Biochemist: The target is a glyoxalase-like domain-containing protein from Gammaproteobacteria: MSGPAQFGVIVYTANPAGLAHFYLELFDMVELKSTPELVSLGKEGLNIVLHSPPQGIEFTSPGPVKAFITVASIRDSKSRAEQLGGTALEGEWSNPIFKVANILDPENNPIQLREFI

The starting binder is a nanobody, numbered sequentially along its chain: QVQLQESGGGLVQAGGSLRLSCAASGRTSNIYIMGWYRQAPGKERELVATIGAKDLINYADSVRGRFTIARDNAKNTVYLQMNSLNPEDTAVYYCNAKSLGGGPFGIYRYWGQGTQVTVSS

Modelled complex:
């Protein structure tokens, strides 16, 4: 079903198409919309919207919000992230339900990877 | 768990140069951005420059072309080369580090003690 997204996050970037490529390839997302100002990606009811910044706004560091995305394998996703221009960070942690680790996208936005046990 | 030690501040004439250093120690393996902020008297702290993973660099517009940030990963140290200084650059300069530290939790931020830069006309 196509329509406006009801759940998602916006990632501000000077290069929506370039940054979207990372998420598309790493997480097997689908492109829902593409304009010069934004690319909207979807997976499992979540949207990630790569959006050009509003004029006069400078984003100098990530805020306190960190996205998480469930993957089949943390190890494989870390390796693929490095191939796609992101950065795999050290460490892996678990509870009885899932393992987690951290990566950065190519613009140093943090992402938690999760893998069900 | 991260300590930041700044050095290199001081008094300099307008048009001169200074080089700031910030050495990180402690639990440094998950630091992903380091950088410099500054605060002049009566003003809010503002970004000067950052360097992140894969050498992603950002500068404030007010310093672009005059300041250069660089990193020595072997020493966990970042440098700020400040050229063509003017009195408006007078401030306390703070080193900052961002880390996804030892756990599944959020972003940790660490600050140095600050180093004074004074530019006289």

Structural biologist: All the structures and effects on binding here are computed predictions, not laboratory measurements.

Biochemist: The binder's Thr50, in CDR2, has no steady contact with the target. Does Thr50Asn hurt or help binding?

Structural biologist: Neither, in the prediction. Asn50 hydrogen-bonds to the backbone of target Thr60, and binder Lys98 trades packing against target Ser61 for a hydrogen bond. These bonds may only repay the cost of displacing water. The starting sequence remains the working design.

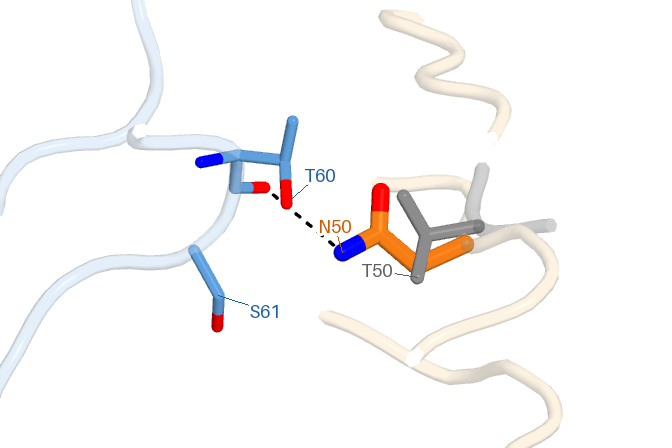
Thr50Asn, with the old side chain in gray, the new one in orange, and target Thr60 and Ser61 in blue. These views use one predicted model apiece and draw its polar contacts as dashes; the text goes by what most predictions agree on, which may be fewer bonds.

Biochemist: Lys54 in CDR2 forms a salt bridge with target Glu82 and rests against Thr87. What's the verdict on Lys54Thr?

Structural biologist: Unfavourable, with much weaker predicted binding. The nanobody can no longer be placed reliably on the target. Threonine is short and uncharged, so losing the salt bridge is the likely cause. Lysine stays.

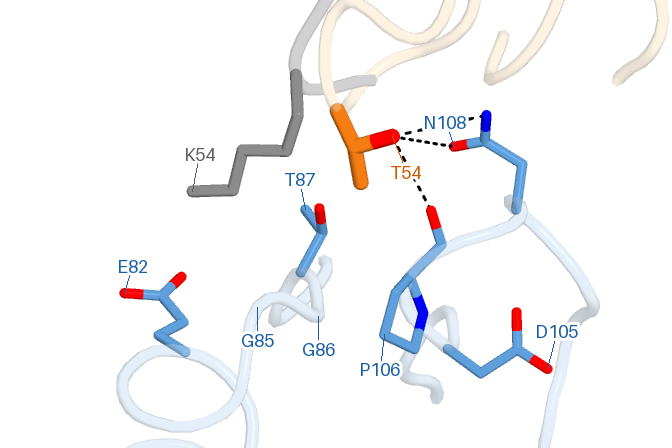
Lys54Thr, shown with target Glu82, Thr87 and Asn108.

Biochemist: Lys98 in CDR3 lies against target Ser61. What does Lys98Leu do to affinity?

Structural biologist: It raises the predicted affinity. Leu98 packs against target Pro62, whose nonpolar ring probably suits leucine better than a charged side chain. Binder Arg109 gains a hydrogen bond to target Ser61, and the backbone bond to target Lys66 shifts from binder Phe105 to Pro104. This becomes the working design.

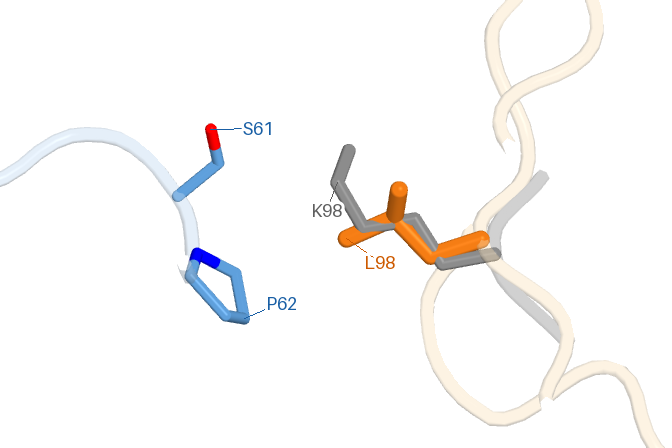
Lys98Leu beside target Ser61 and Pro62.

Biochemist: Binder Lys54 pairs with target Glu82, while in CDR3 Ile107 touches target Pro64 and Arg109 bonds to target Ser61. How does Lys54Thr + Ile107Leu + Arg109Thr change binding?

Structural biologist: It erodes predicted binding severely, leaving no dependable arrangement of the complex. Lys54Thr does that alone, so the other mutations can't be judged. None is kept.

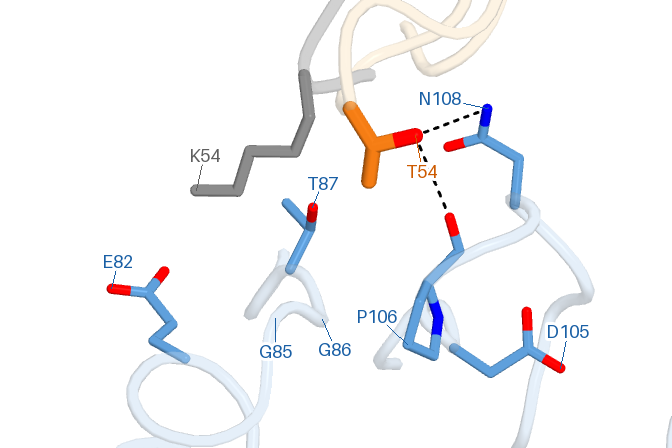
The Lys54Thr site with target Glu82, Gly86 and Thr87.

Biochemist: Binder Leu98 now sits against target Pro62. Does Leu98Pro make the nanobody stick better?

Structural biologist: No, predicted binding stays roughly where it is. Pro98 also meets Pro62, suggesting that either nonpolar residue can serve here. Other contacts rearrange, with binder Tyr32 moving from target Leu104 to Leu89 and Glu90. The working design keeps leucine.

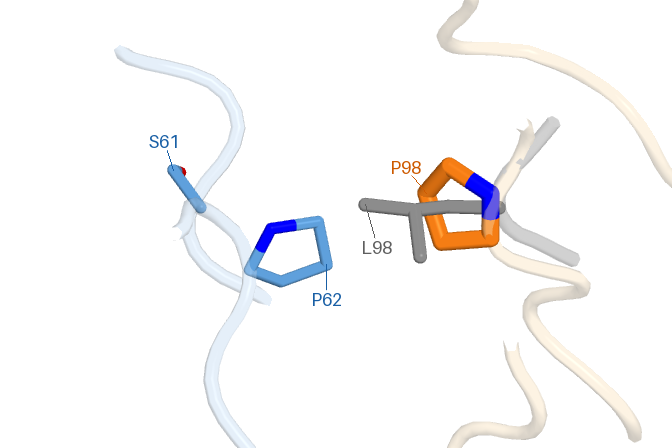
Leu98Pro with target Ser61 and Pro62.

Biochemist: Pro104 in CDR3 touches target Trp93, and its backbone hydrogen-bonds to target Lys66 and Gln112. With Pro104Phe, would binding get stronger?

Structural biologist: Yes, it is predicted to get stronger. Phe104 lies against target Trp93, Ser94, Asn95, Phe98 and Val100. Binder Phe105 takes back the bond to Lys66, and binder Ile107 reaches target Pro110. The larger ring probably covers more of an aromatic, largely hydrophobic patch. The mutation joins Lys98Leu in the working design.

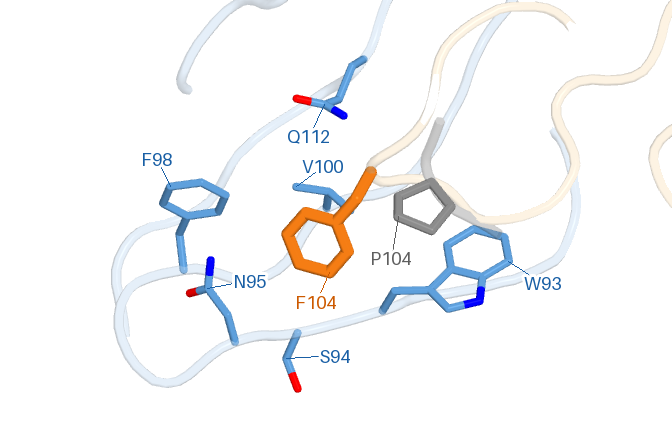
Pro104Phe among target Trp93, Ser94, Asn95, Phe98 and Val100.

Biochemist: Ala53 in CDR2 touches target Thr87 and makes a backbone hydrogen bond to Asn108. Does Ala53Asn hurt or help?

Structural biologist: It hurts predicted binding badly. Asn53 keeps both contacts and adds target Leu104, while binder Lys54 gains a bond to the backbone of target Gly86, so the contacts don't explain the loss. Perhaps the site is too tight for the larger side chain. Alanine stays.

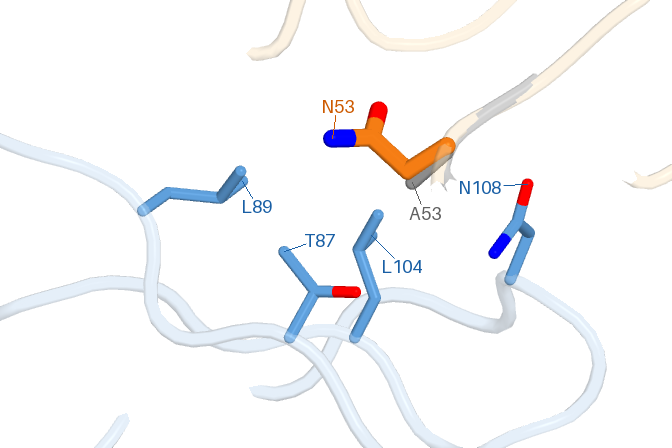
Ala53Asn with target Thr87, Leu104 and Asn108.

Biochemist: Binder Arg109 hydrogen-bonds to target Ser61 and the backbone of Pro62. What's the verdict on Arg109Met?

Structural biologist: Unfavourable, with weaker modelled binding. Met109 finds no lasting contact, binder Phe105 loses its bond to target Lys66, and binder Ile107 leaves target Pro110. This target loop may prefer a positively charged neighbour to a nonpolar one. Arginine is retained.

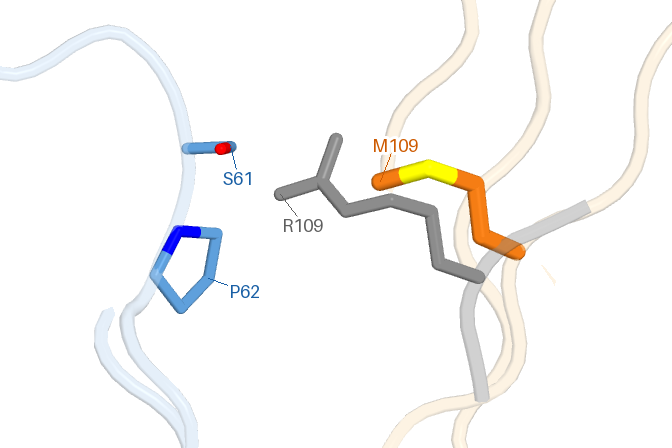
Arg109Met near target Ser61 and Pro62.

Biochemist: Tyr32 in CDR1 rests on target Leu104. In CDR3, Gly101 grazes target Trp93 and the Phe105 backbone bonds to target Lys66. What does Tyr32Phe + Gly101Phe + Phe105Tyr do to affinity?

Structural biologist: It raises the computed affinity. Phe32 contacts target Pro110 as well as Leu104, Phe101 has no steady partner, and Tyr105 keeps the backbone bond. Removing the hydroxyl at position 32 may seat the ring better on that nonpolar surface, but no single mutation can be credited. All three enter the working design.

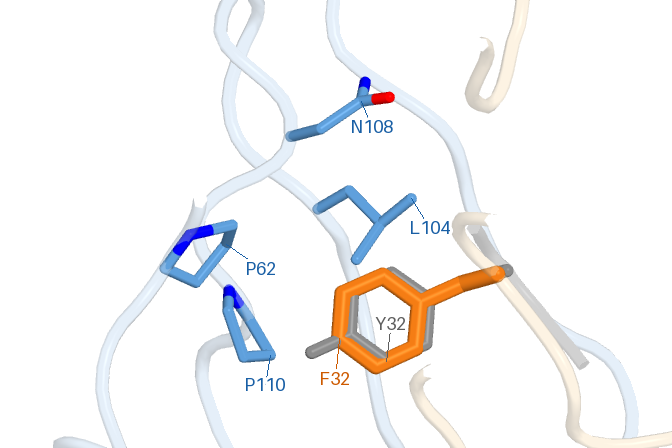
Tyr32Phe with target Pro62, Leu104, Asn108 and Pro110.

Biochemist: Gly102 in CDR3 only brushes target Lys66, Trp93 and Asn102. How does Gly102Arg change binding?

Structural biologist: It leaves predicted binding as is. Arg102 leans on Trp93, but binder Leu100 loses contact with target Lys66, and the two effects may cancel. Glycine stays.

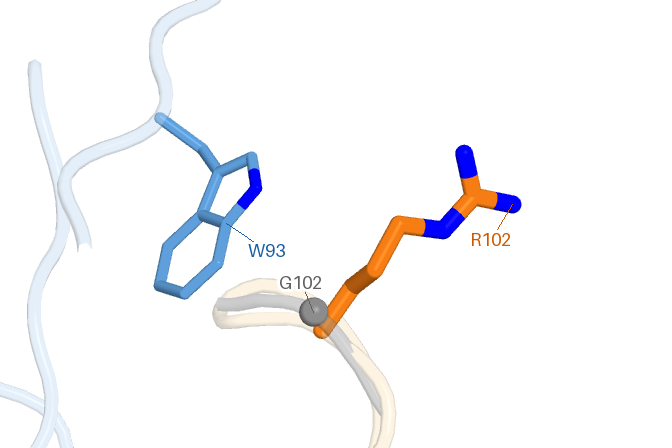
Gly102Arg beside target Trp93.

Biochemist: At that same lightly engaged glycine, does Gly102Gln make the binder stick better?

Structural biologist: No, modelled binding is about the same. Gln102 also packs against target Trp93, so extra contact from this position seems to be worth little. The working design is unchanged.

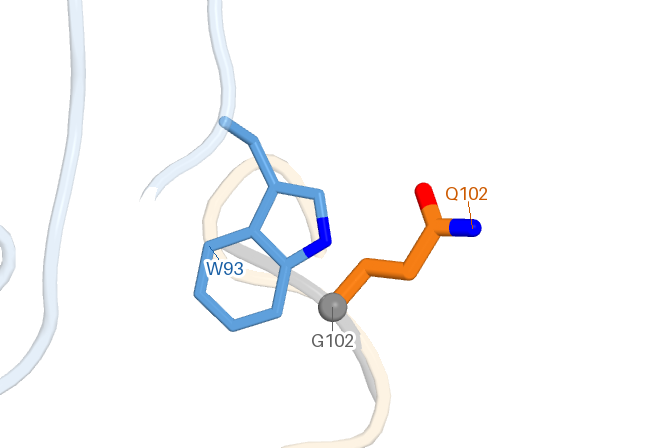
Gly102Gln beside target Trp93.

Biochemist: Binder Arg109 still hydrogen-bonds to target Ser61 and Pro62. With Arg109Lys, would binding get stronger?

Structural biologist: No, it is expected to stay about the same. Lys109 loses those bonds and only skims Pro62. Since lysine is tolerated and methionine is not, positive charge may matter more than the particular bonds. Arginine stays.

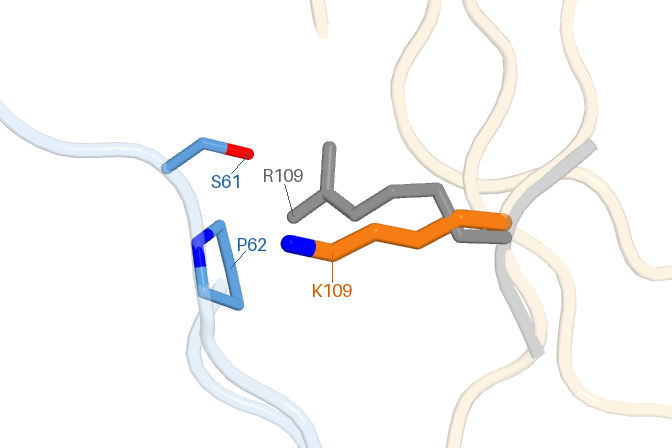
Arg109Lys near target Ser61 and Pro62.

Biochemist: Ile33 in CDR1 touches target Pro62 and Asn108, Ala53 in CDR2 meets target Thr87 and Asn108, and Leu100 in CDR3 lies against target Lys66, Asn102 and Pro110. Does Ile33His + Ala53Asn + Leu100Trp hurt or help?

Structural biologist: It hurts greatly in the prediction, and no trustworthy binding geometry emerges. Ala53Asn is already very costly alone. Histidine and the bulky tryptophan might add crowding, but their effects aren't isolated. All three are dropped.

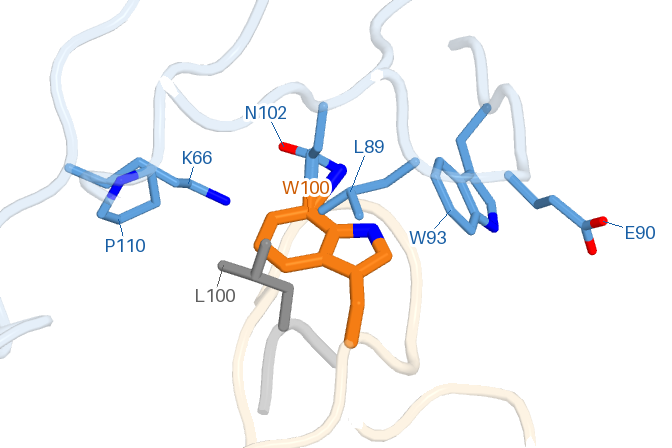
Leu100Trp with target Lys66, Leu89, Trp93, Asn102 and Pro110.

Biochemist: Binder Ile107 contacts target Pro110. What's the verdict on Ile107Val?

Structural biologist: Neutral, with predicted binding essentially unchanged. Val107 settles against target Pro64 instead, and one small hydrophobic contact plausibly substitutes for the other. Isoleucine is kept.

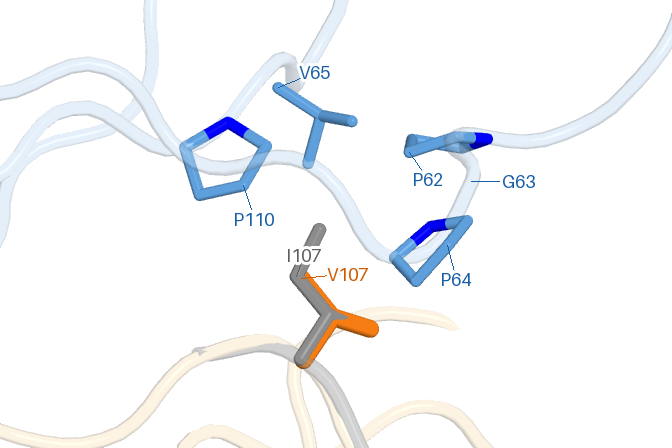
Ile107Val with target Pro64, Val65 and Pro110.

Biochemist: Binder Phe32 spans target Leu104 and Pro110. What does Phe32Met do to affinity?

Structural biologist: It sharply reduces the predicted affinity. Met32 keeps Leu104 but loses Pro110. A flat, rigid ring probably fits this surface better than a flexible chain, even a hydrophobic one. Phenylalanine stays.

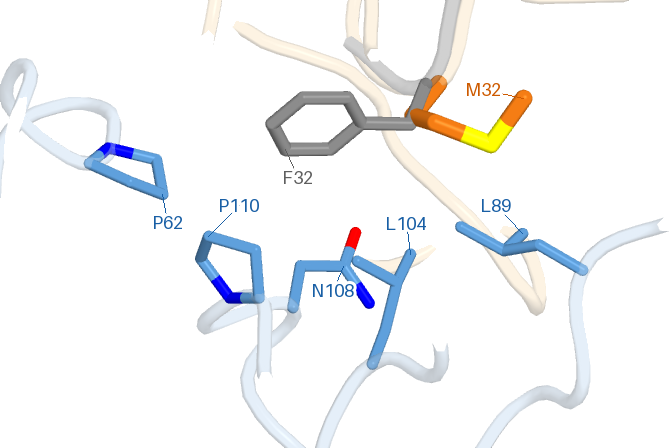
Phe32Met with target Leu89, Leu104 and Pro110.

Biochemist: Binder Ala53 has its contact with target Thr87 and its backbone bond to Asn108. How does Ala53Pro change binding?

Structural biologist: It erodes modelled binding severely. Pro53 touches target Thr87 and Leu104, but the bond to Asn108 disappears, perhaps because proline has no backbone NH. Asparagine keeps that bond and also fares badly, so excess bulk is the likelier shared cause. Alanine is retained.

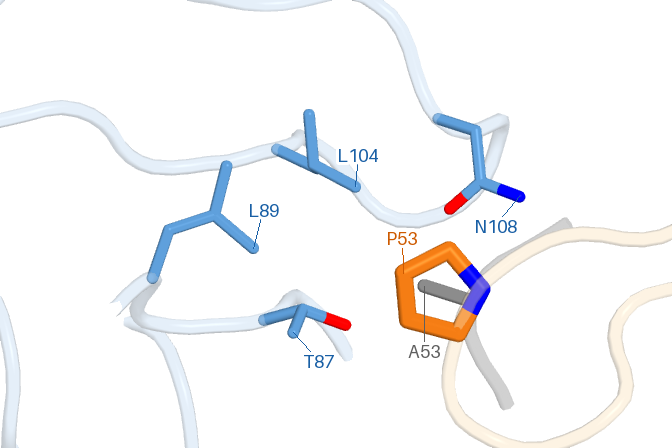
Ala53Pro with target Thr87, Leu104 and Asn108.

Biochemist: Binder Phe32 covers target Leu104 and Pro110, binder Lys54 pairs with target Glu82, and binder Leu100 meets target Lys66, Asn102 and Pro110. Does Phe32Pro + Lys54Arg + Leu100Asp make it stick better?

Structural biologist: No, predicted binding is far worse, and the nanobody's placement becomes uncertain. Losing the aromatic ring and putting a charge where leucine packs are both plausible causes. Arginine preserves the charge at position 54, but its own effect is unknown. None is carried forward.

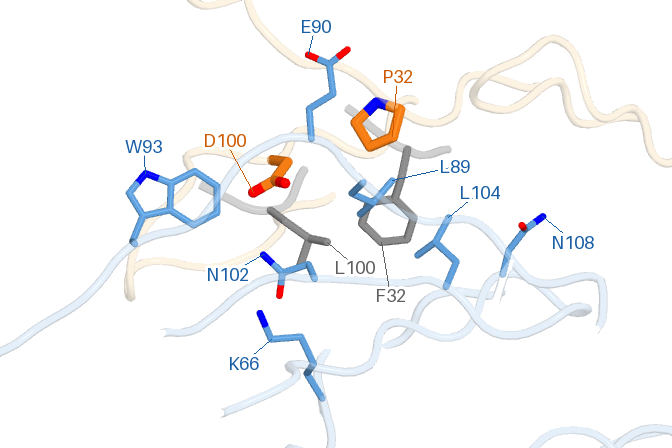
Leu100Asp and Phe32Pro with target Lys66, Leu89, Asn102 and Leu104.

Biochemist: Binder Phe104 lies against target Trp93, Ser94, Asn95, Phe98 and Val100. With the reversion Phe104Pro, would binding get stronger?

Structural biologist: No, it is predicted to weaken greatly. Of that patch, Pro104 retains only Trp93. Its backbone bonds to target Gln112, while binder Gly103 switches from Gln112 to target Asn102. Those bonds apparently can't replace the ring's broad packing, so Phe104 stays.

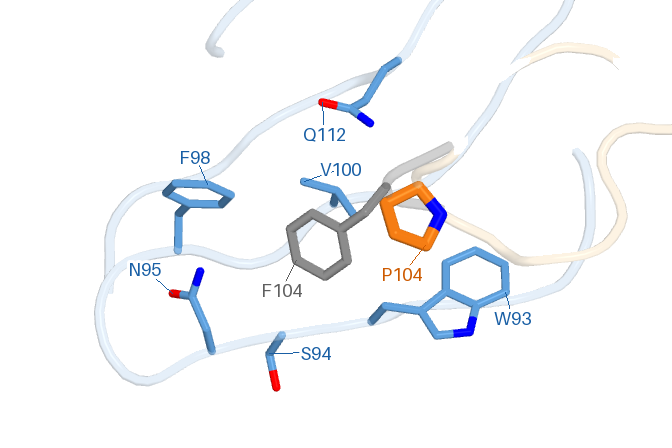
Phe104Pro with target Trp93, Phe98, Val100 and Gln112.

Biochemist: Binder Phe32 sits on target Leu104 and Pro110, binder Ala53 on target Thr87, and binder Phe104 on the patch around target Trp93. Does Phe32Tyr + Ala53Val + Phe104Pro hurt or help?

Structural biologist: It hurts predicted binding badly. Tyr32 loses Pro110, Val53 additionally reaches Leu104, and Pro104 loses target Ser94, Asn95 and Phe98 while gaining backbone bonds to Lys66 and Gln112. Phe104Pro alone could account for a large loss, so the others' share is unclear. The working design stands.

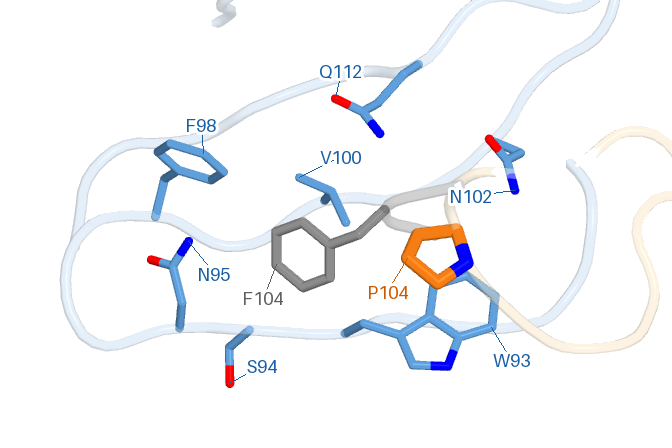
The Phe104Pro site with target Trp93, Val100, Asn102 and Gln112.

Biochemist: Which design is best overall?

Structural biologist: The one carrying Tyr32Phe + Lys98Leu + Gly101Phe + Pro104Phe + Phe105Tyr. It is predicted to bind far better than the start, with a confidently modelled interface. Its sequence is: QVQLQESGGGLVQAGGSLRLSCAASGRTSNIFIMGWYRQAPGKERELVATIGAKDLINYADSVRGRFTIARDNAKNTVYLQMNSLNPEDTAVYYCNALSLFGGFYGIYRYWGQGTQVTVSS

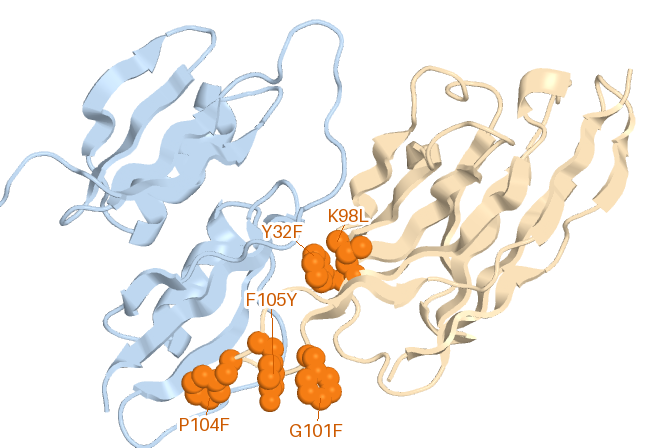
The whole final complex, with the target in pale blue, the binder in pale orange and the side chains that differ from the start as orange spheres.

Biochemist: So what does this target want from a binder?

Structural biologist: The predictions favour aromatic rings on two hydrophobic surfaces: binder Phe104 against target Trp93, Phe98 and Val100, and binder Phe32 against target Leu104 and Pro110. In CDR2, they favour a small Ala53 beside target Thr87, and Lys54 paired with target Glu82.

Along the target's Ser61 and Pro62, they prefer a nonpolar residue at binder position 98 and a positive one at 109. Binder Ile33 and Leu100 add packing, and the backbones of binder Gly103 and Tyr105 bond to target Lys66, though none of these positions is varied alone. Binder positions 102 and 107 tolerate the single mutations tried, without gain.

The binder changes to avoid, according to the predictions, are a larger residue at 53, threonine at 54, methionine at 32 or 109, and proline at 104.